The target is a ketosteroid isomerase-like protein from Pseudoteredinibacter.

Target sequence: MSAHDKEAIELVYKTLVKSLLKKDFTKARALYVEQGAYVKPDGELTQNDDELHSELERFSTIIANMNLLKRSIHIVDDTALVVVAWHWADDPSDTPEPQRAIDVLRKSACGEWQFIIDNPMGL

Starting minibinder sequence: SEEEIDRRMAAELKRLYREVDRLNREERENKRRGGDPEVTERLKREWQRVYVEFIKLLIKYQASVRRRRRRERRRRRR

Modelled complex:
């Protein structure tokens, strides 16, 4: 049960990273529910698809230098709380203090996991 | 003071993010109008550079705020 769901969620994250590296925003957007939102750096949620697209496009400019440290997945029924420890550095010898993303995903009726809230800065 | 430094970083973060948003909007508008592709590319490169500056400062700011909050919790326990 939870092992299968955790693998599916891991695949969502891998797909998001690949999509952003390729700047394939159609594929990236499909990983979010229709009312899915991104926590903007000012702490406010995106209000529409155009704002979400803008945040994904912006994040794509930094994704290549993002280093995943750990992903912790906590599942209750069809809801997942995911904590991602990551750091970002333009110099690979730099090891800054890790940042934490705090994300919420939902399992759809057809069994696919999608982002409801993407919160890369843990705001 | 540490709080004053953090407040200055927060203000700068707000300014940088607004600048990213402005440049990104100008880039999209120029592209939609069929404007000069060279201008579109310059605007894109500029907001991308500003965004990287913004991310660097954000990481620094969050680390600073976390350190200050940890010290405050320790003081309250005493």
């Amino acid at each position: 049960m939870s092992a299968h769901d955790k693998e599916a969620i891991e695949l969502v994250y891998k797909t998001l990273v690949k999509s952003l590296l390729k700047k394939d925003f159609t594929k990236a957007r499909a990983l979010y529910v229709e009312q899915g939102a991104y926590v903007k750096p000012d702490g406010e949620l995106t209000q529409n698809d155009d704002e979400l697209h803008s945040e994904l496009e912006r994040f794509s400019t930094i994704i290549a230098n993002m280093n995943l440290l750990k992903r912790s997945i906590h599942i209750v029924d069809d809801t997942a709380l995911v904590v991602v420890a990551w750091h970002w550095a333009d110099d690979p010898s730099d090891t800054p203090e890790p940042q934490r993303a705090i994300d919420v995903l939902r399992k759809s009726a057809c069994g696919e996991w999608q982002f409801i809230i993407d919160n890369p800065m843990g705001l | 003071s540490e709080e004053e430094i953090d407040r200055r970083m927060a203000a700068e973060l707000k300014r940088l993010y607004r600048e990213v948003d402005r440049l990104n909007r100008e880039e999209r508008e120029n592209k939609r109008r069929g404007g000069d592709p060279e201008v579109t590319e310059r605007l894109k490169r500029e907001w991308q550079r500003v965004y990287v500056e913004f991310i660097k400062l954000l990481i620094k700011y969050q680390a600073s705020v976390r350190r200050r909050r940890r010290r405050e919790r320790r003081r309250r326990r005493r």

All structures and outcomes here come from computed predictions of the interface, not from binding measurements.

## Candidate 1

What does p.Lys56Leu, in the binder's second helix, do to the starting design?

Result: It is predicted to impair binding severely. Lys56 lies against target Trp88 and forms a salt bridge with target Asp90, whereas with leucine the complex cannot be modelled reliably. A purely hydrophobic side chain may suit this partly charged patch poorly. The starting design remains the incumbent, the best so far.

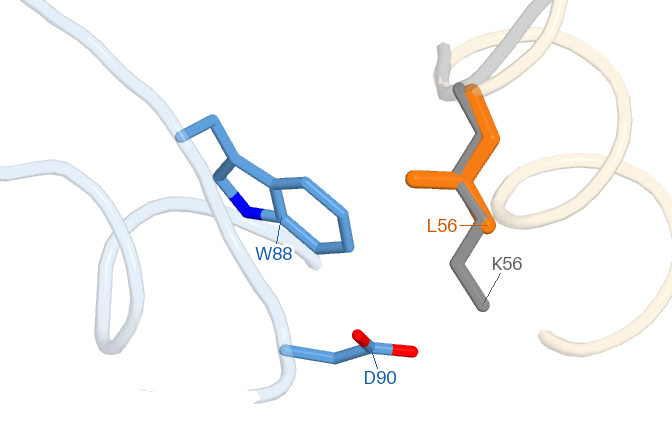
Binder p.Lys56Leu, overlaid on the earlier design's pose, with the old side chain gray, the new one orange, and target Trp88 and Asp90 blue. Only one of the repeated predictions is pictured each time, with dashes for its possible hydrogen bonds; the description keeps to bonds found in a majority of the models.

## Candidate 2

How does shortening a second-helix amide with p.Gln62Asn affect the design?

Result: The candidate is predicted to bind better. Gln62 hydrogen-bonds to the backbone of target Met121, while Asn62 bonds to target Gln99 instead. Binder Ile55 also gains contact with Met121, so the shorter amide may let the helix settle more snugly. This candidate becomes the incumbent.

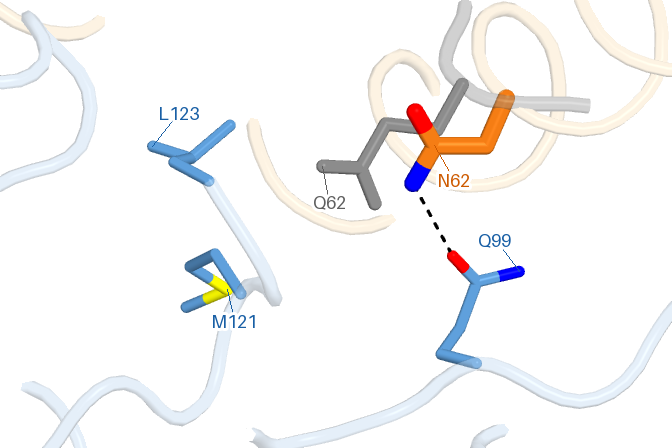
Binder p.Gln62Asn with target Gln99, Met121 and Leu123.

## Candidate 3

What follows from p.Arg66Pro, farther along the second helix?

Result: The predicted effect is negative. Arg66 pairs with target Glu97 and hydrogen-bonds to the backbone of target Pro98. Proline keeps neither interaction and may also distort the helix. The incumbent retains arginine.

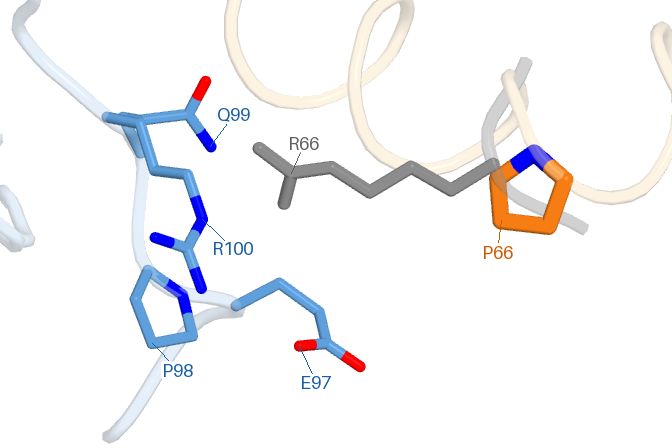
Binder p.Arg66Pro with target Glu97, Pro98, Gln99 and Arg100.

## Candidate 4

How does p.Lys56Gln, which exchanges a positive charge for a neutral amide, fare?

Result: This candidate is expected to be a weaker binder and is set aside. Gln56 still rests on target Trp88, but the salt bridge to target Asp90 becomes a hydrogen bond, plausibly a less favorable pairing. New contacts from binder Arg28 to target Ser54 and Glu57 do not make up the difference.

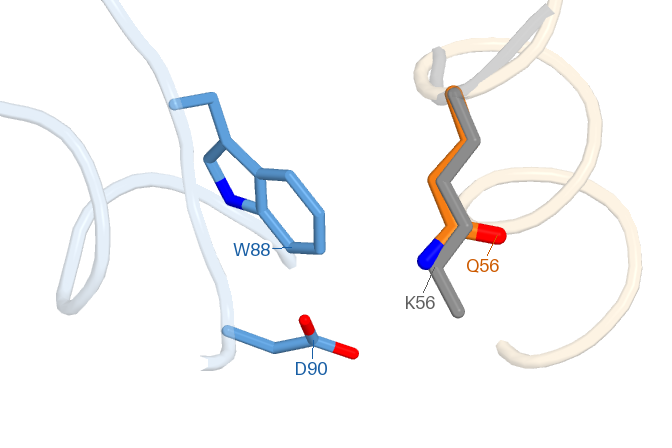
Binder p.Lys56Gln beside target Trp88 and Asp90.

## Candidate 5

What happens when p.Tyr51Met puts a flexible chain in place of a second-helix ring?

Result: The design is predicted to bind far worse, so Tyr51 stays. Tyrosine sits against target Arg58 and Ile62, and the methionine variant has no dependable docking arrangement. The flat, rigid ring probably supplies a packing surface that methionine cannot reproduce.

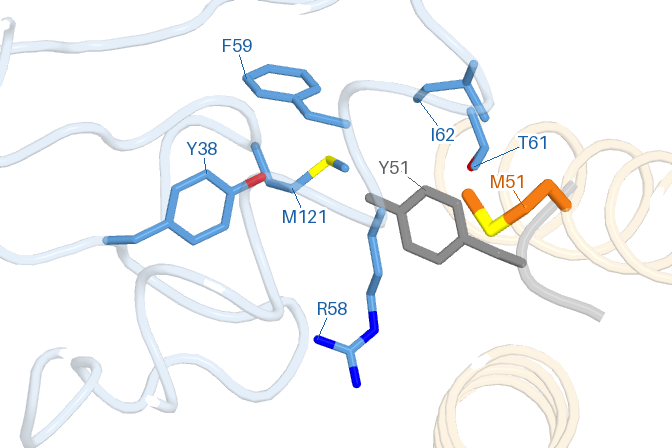
Binder p.Tyr51Met among target residues including Arg58, Phe59 and Ile62.

## Candidate 6

How does p.Arg66His, in the second helix, compare with the incumbent?

Result: It is predicted to impair binding and is dropped. Histidine loses arginine's links to target Glu97 and Pro98 and forms no lasting substitute. Since both histidine and proline fall short, the long reach and positive charge of arginine seem to matter here.

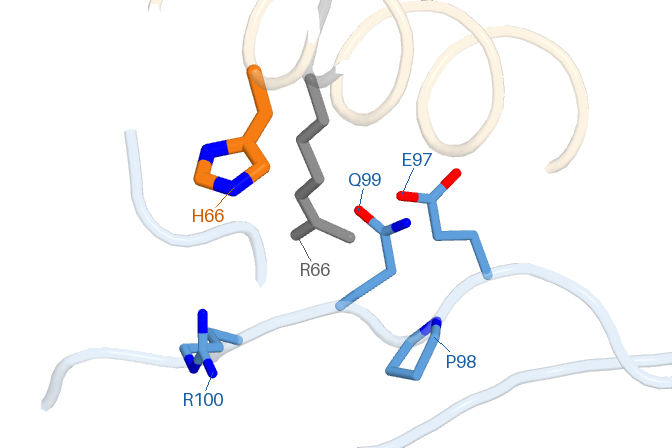
Binder p.Arg66His with the target stretch from Glu97 to Arg100.

## Candidate 7

What is the effect of p.Asn62Leu, a nonpolar replacement of similar size?

Result: The predicted effect is strongly negative. Leucine cannot make the hydrogen bond that Asn62 offers target Gln99, and the binder's placement becomes uncertain. This suggests that the site needs a polar partner, and Asn62 is kept.

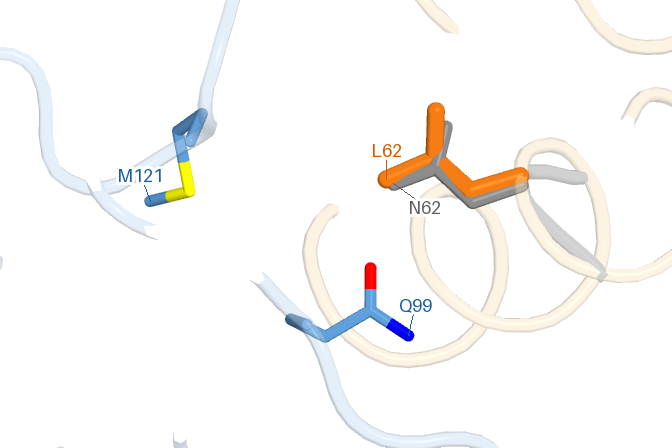
Binder p.Asn62Leu, overlaid on the earlier design's pose, with target Gln99 and Met121.

## Candidate 8

What does p.Arg28His do in the binder's first helix?

Result: Predicted binding is essentially unchanged. Arg28 hydrogen-bonds to target Ser54 but lies near the like-charged target Arg58. His28 bonds to target Glu57 instead, apparently an even trade. The incumbent stands.

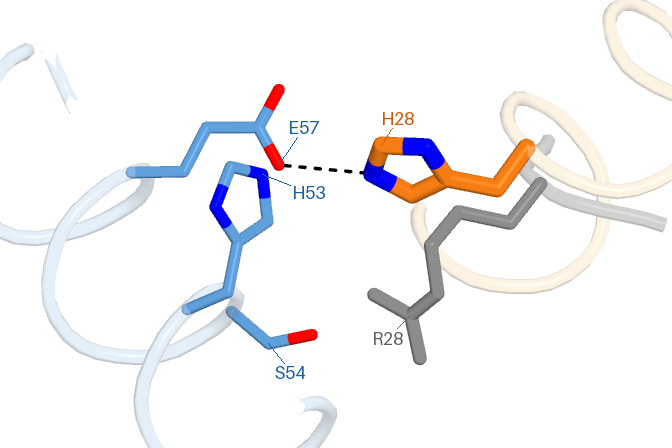
Binder p.Arg28His with target His53, Ser54 and Glu57.

## Candidate 9

How does the design respond to p.Val20Leu, which adds a carbon in the first helix?

Result: It is expected to be a much weaker binder, and valine is retained. Val20 nestles against target Arg58, while leucine yields no trustworthy model of the complex. The longer chain may crowd Arg58, which several other binder residues also engage.

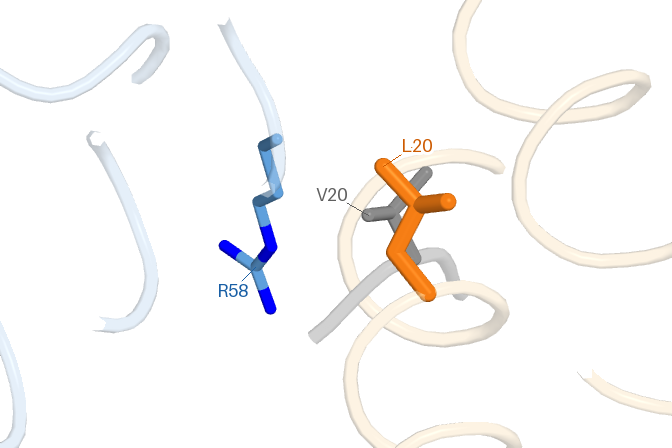
Binder p.Val20Leu next to target Arg58.

## Candidate 10

What comes of enlarging a second-helix ring with p.Tyr51Trp?

Result: The replacement is predicted to impair binding greatly and is discarded. Tyrosine's fit against target Arg58 and Ile62 gives way to an ill-defined binding mode. Taken with the methionine variant, this suggests a need for a particular size and shape, which aromatic character alone does not meet.

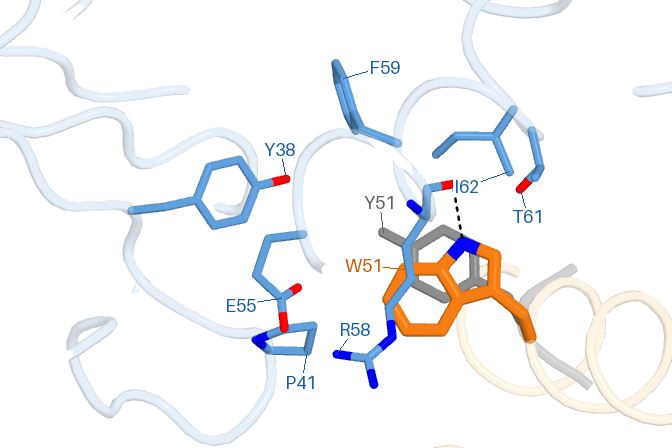
Binder p.Tyr51Trp among target residues including Tyr38, Arg58 and Ile62.

## Candidate 11

What does reversing a second-helix charge with p.Lys56Glu do?

Result: The candidate is predicted to bind much worse. Lysine contacts target Trp88 and Asp90, but no convincing complex emerges with glutamate. Repulsion from Asp90 is a likely cause, consistent with the milder penalty for neutral, polar glutamine. Lys56 stays.

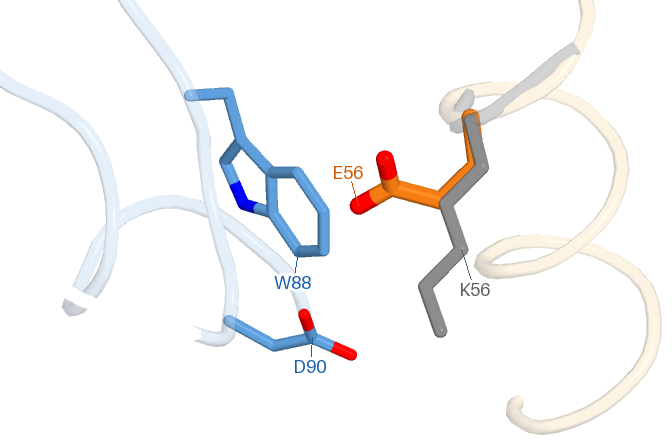
Binder p.Lys56Glu, overlaid on the earlier design's pose, with target Trp88 and Asp90.

## Candidate 12

How does p.Trp47Gln, a smaller and more polar choice in the second helix, perform?

Result: The predicted effect is large and negative, so tryptophan remains. Trp47 spans target Glu57, Arg58 and Thr61, whereas glutamine makes no persistent contact. Binder Asn24 also loses its hydrogen bond to target Arg58, and binder Ile59 parts from target Trp88. The broad ring thus appears to steady the interface beyond its own site.

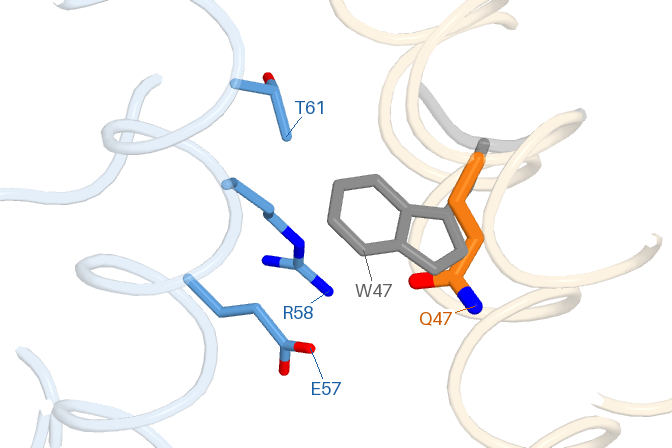
Binder p.Trp47Gln with target Glu57, Arg58 and Thr61.

## Candidate 13

What happens when p.Phe54Tyr adds a hydroxyl to a second-helix ring?

Result: The design is predicted to bind about equally well. Either ring leans on target Pro41, and the hydroxyl gains no hydrogen bond to the target. The shared ring seems to do the work, and the incumbent keeps Phe54.

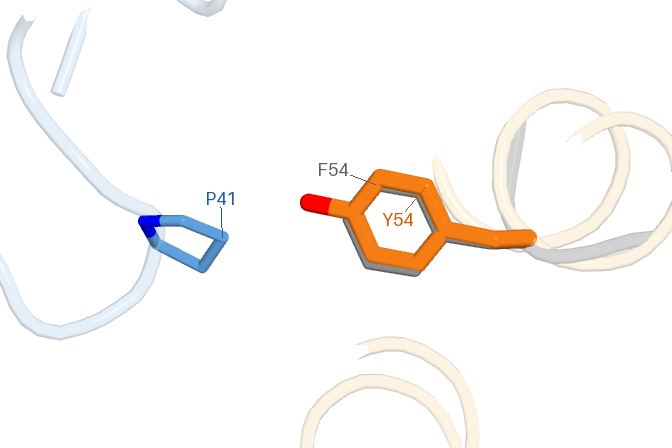
Binder p.Phe54Tyr beside target Pro41.

## Candidate 14

How does p.Val20Arg, a long, charged replacement in the first helix, fare?

Result: A far weaker binder is expected, and Val20 is kept. Valine touches target Arg58, but the arginine variant cannot be placed on the target with confidence. Charge repulsion may contribute, although the similar outcome with leucine points to limited room as a common cause.

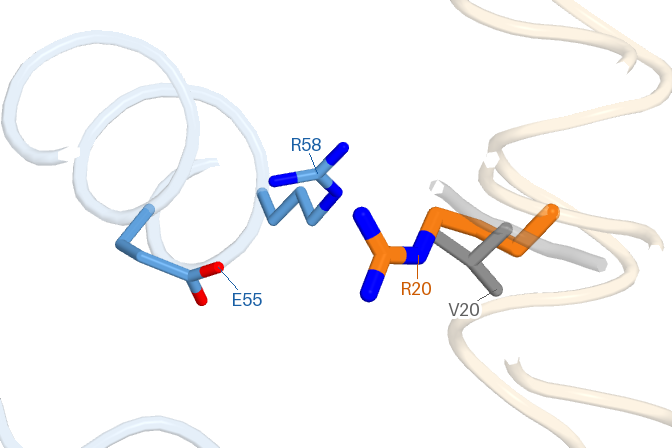
Binder p.Val20Arg with target Glu55 and Arg58.

## Candidate 15

What follows when p.Asn24His exchanges a first-helix amide for an imidazole?

Result: The replacement is predicted to improve binding greatly. Asn24 touches and hydrogen-bonds to target Arg58 alone. His24 lies against target Ser54, Glu57 and Arg58 and hydrogen-bonds to the latter two, so a ring that both packs and bonds appears well matched to this polar helix.

Elsewhere, binder Ile59 gains contact with target Trp86, and binder Arg28 no longer sits close to the positive charge of Arg58. The gain comes despite the loss of the salt bridge between binder Lys56 and target Asp90. This candidate, carrying His24 and Asn62, becomes the incumbent.

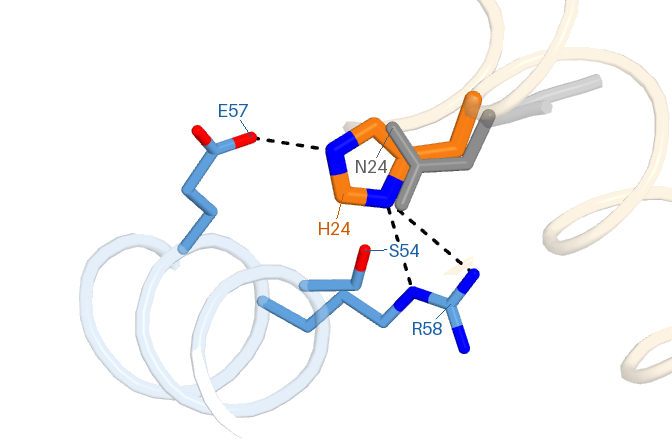
Binder p.Asn24His with target Ser54, Glu57 and Arg58.

## Candidate 16

With His24 now a helical turn away, what does p.Arg28His do?

Result: The predicted effect is again neutral. A hydrogen bond to target Ser54 is exchanged for one to target Glu57, suggesting that either partner serves. Arg28 stays in the incumbent.

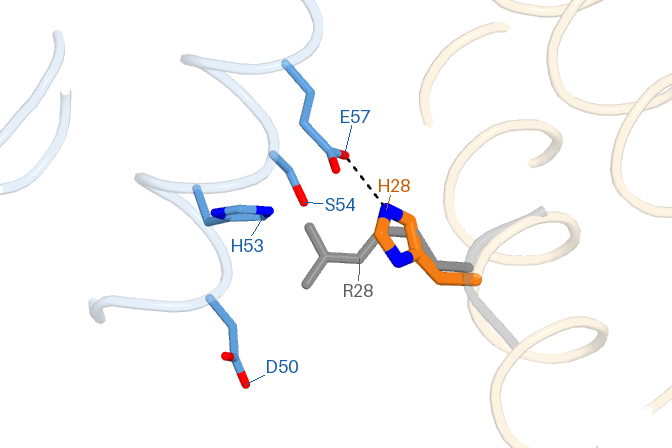
Binder p.Arg28His with target Asp50, His53, Ser54 and Glu57.

## Candidate 17

What is the effect of removing a first-helix charge with p.Glu26Ala?

Result: Binding is predicted to stay about the same. Neither glutamate nor alanine engages the target consistently, which probably explains the indifference. The replacement is not carried forward.

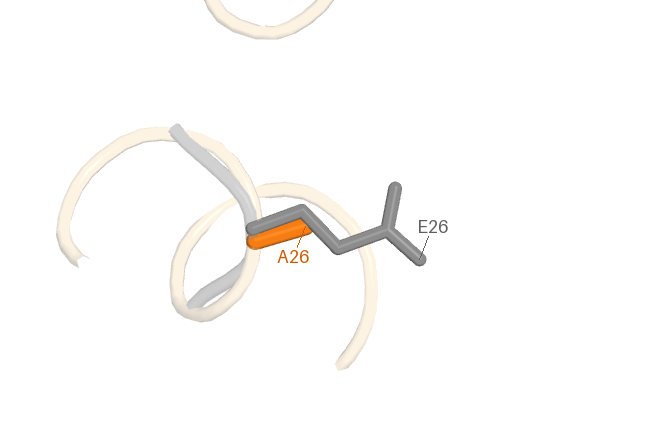
Binder p.Glu26Ala, with no target residue near enough to be drawn.

## Candidate 18

How does shortening a second-helix hydrophobic residue with p.Leu58Val turn out?

Result: The candidate is expected to be a comparable binder, and Leu58 remains. Valine preserves leucine's contact with target Met121 and adds target Leu123. Binder Tyr17 gains packing against target Glu55 and binder Asn62 bonds to the Met121 backbone, while binder Trp47 loses touch with target Glu57. The contacts alone do not explain why these additions bring no advantage.

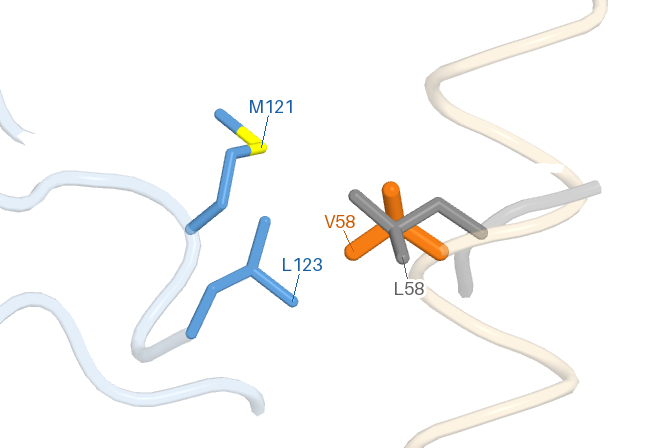
Binder p.Leu58Val with target Met121 and Leu123.

## Candidate 19

What does the charge-preserving p.Arg28Lys do in the first helix?

Result: It is predicted to leave binding much as it is. Lys28 keeps the hydrogen bond to target Ser54 and adds a salt bridge to target Glu57. Binder Lys56 pairs with target Asp90 again, and binder Glu27 is no longer close to the like-charged Glu57. These changes look favorable, so the contacts leave the neutral outcome unexplained. The incumbent is retained.

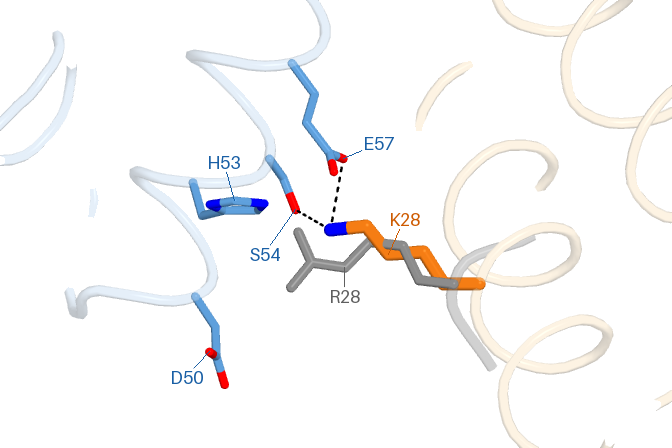
Binder p.Arg28Lys with target Asp50, His53, Ser54 and Glu57.

## What the predictions favor

The best design overall is candidate 15, p.Asn24His + p.Gln62Asn. Its interface is modelled with confidence, and it is predicted to bind far better than the starting design.

Final sequence: SEEEIDRRMAAELKRLYREVDRLHREERENKRRGGDPEVTERLKREWQRVYVEFIKLLIKYNASVRRRRRRERRRRRR

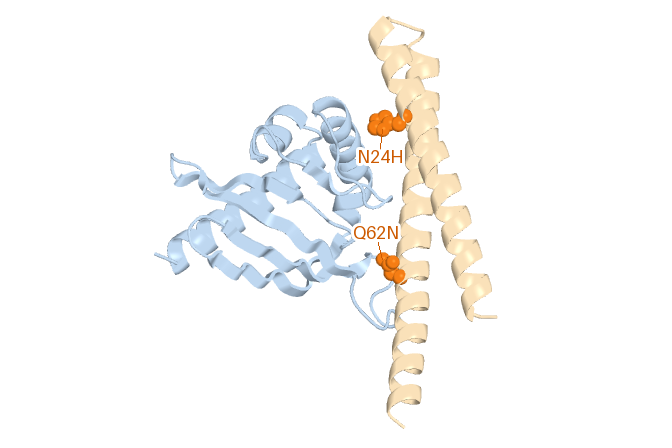
The whole final complex, with the target pale blue, the binder pale orange and the side chains that differ from the start as orange spheres.

The predictions favor a binder that closely surrounds target Arg58 and covers its helix. This takes a compact valine at binder position 20, a hydrogen-bonding histidine ring at 24, a broad tryptophan at 47 and tyrosine at 51. Binder Tyr17 and Asp21 add a hydrogen bond and a salt bridge to Arg58, though neither is varied here.

Along the second helix, binder Phe54, Ile55, Leu58 and Ile59 provide hydrophobic cover for target Pro41, Ile62, Trp86, Trp88 and Met121. Beside them, the predictions prefer specific polar binder residues: Lys56 against target Trp88 and near Asp90, although its salt bridge is dispensable, the short amide of Asn62 facing target Gln99, and Arg66 reaching the backbone of target Pro98.

Binder positions 26, 28, 54 and 58 tolerate the replacements tried, without predicted benefit. The changes to avoid are a longer side chain at 20, loss of the large ring at 47, methionine or tryptophan at 51, a neutral or acidic residue at 56, nonpolar leucine at 62, and proline or histidine at 66.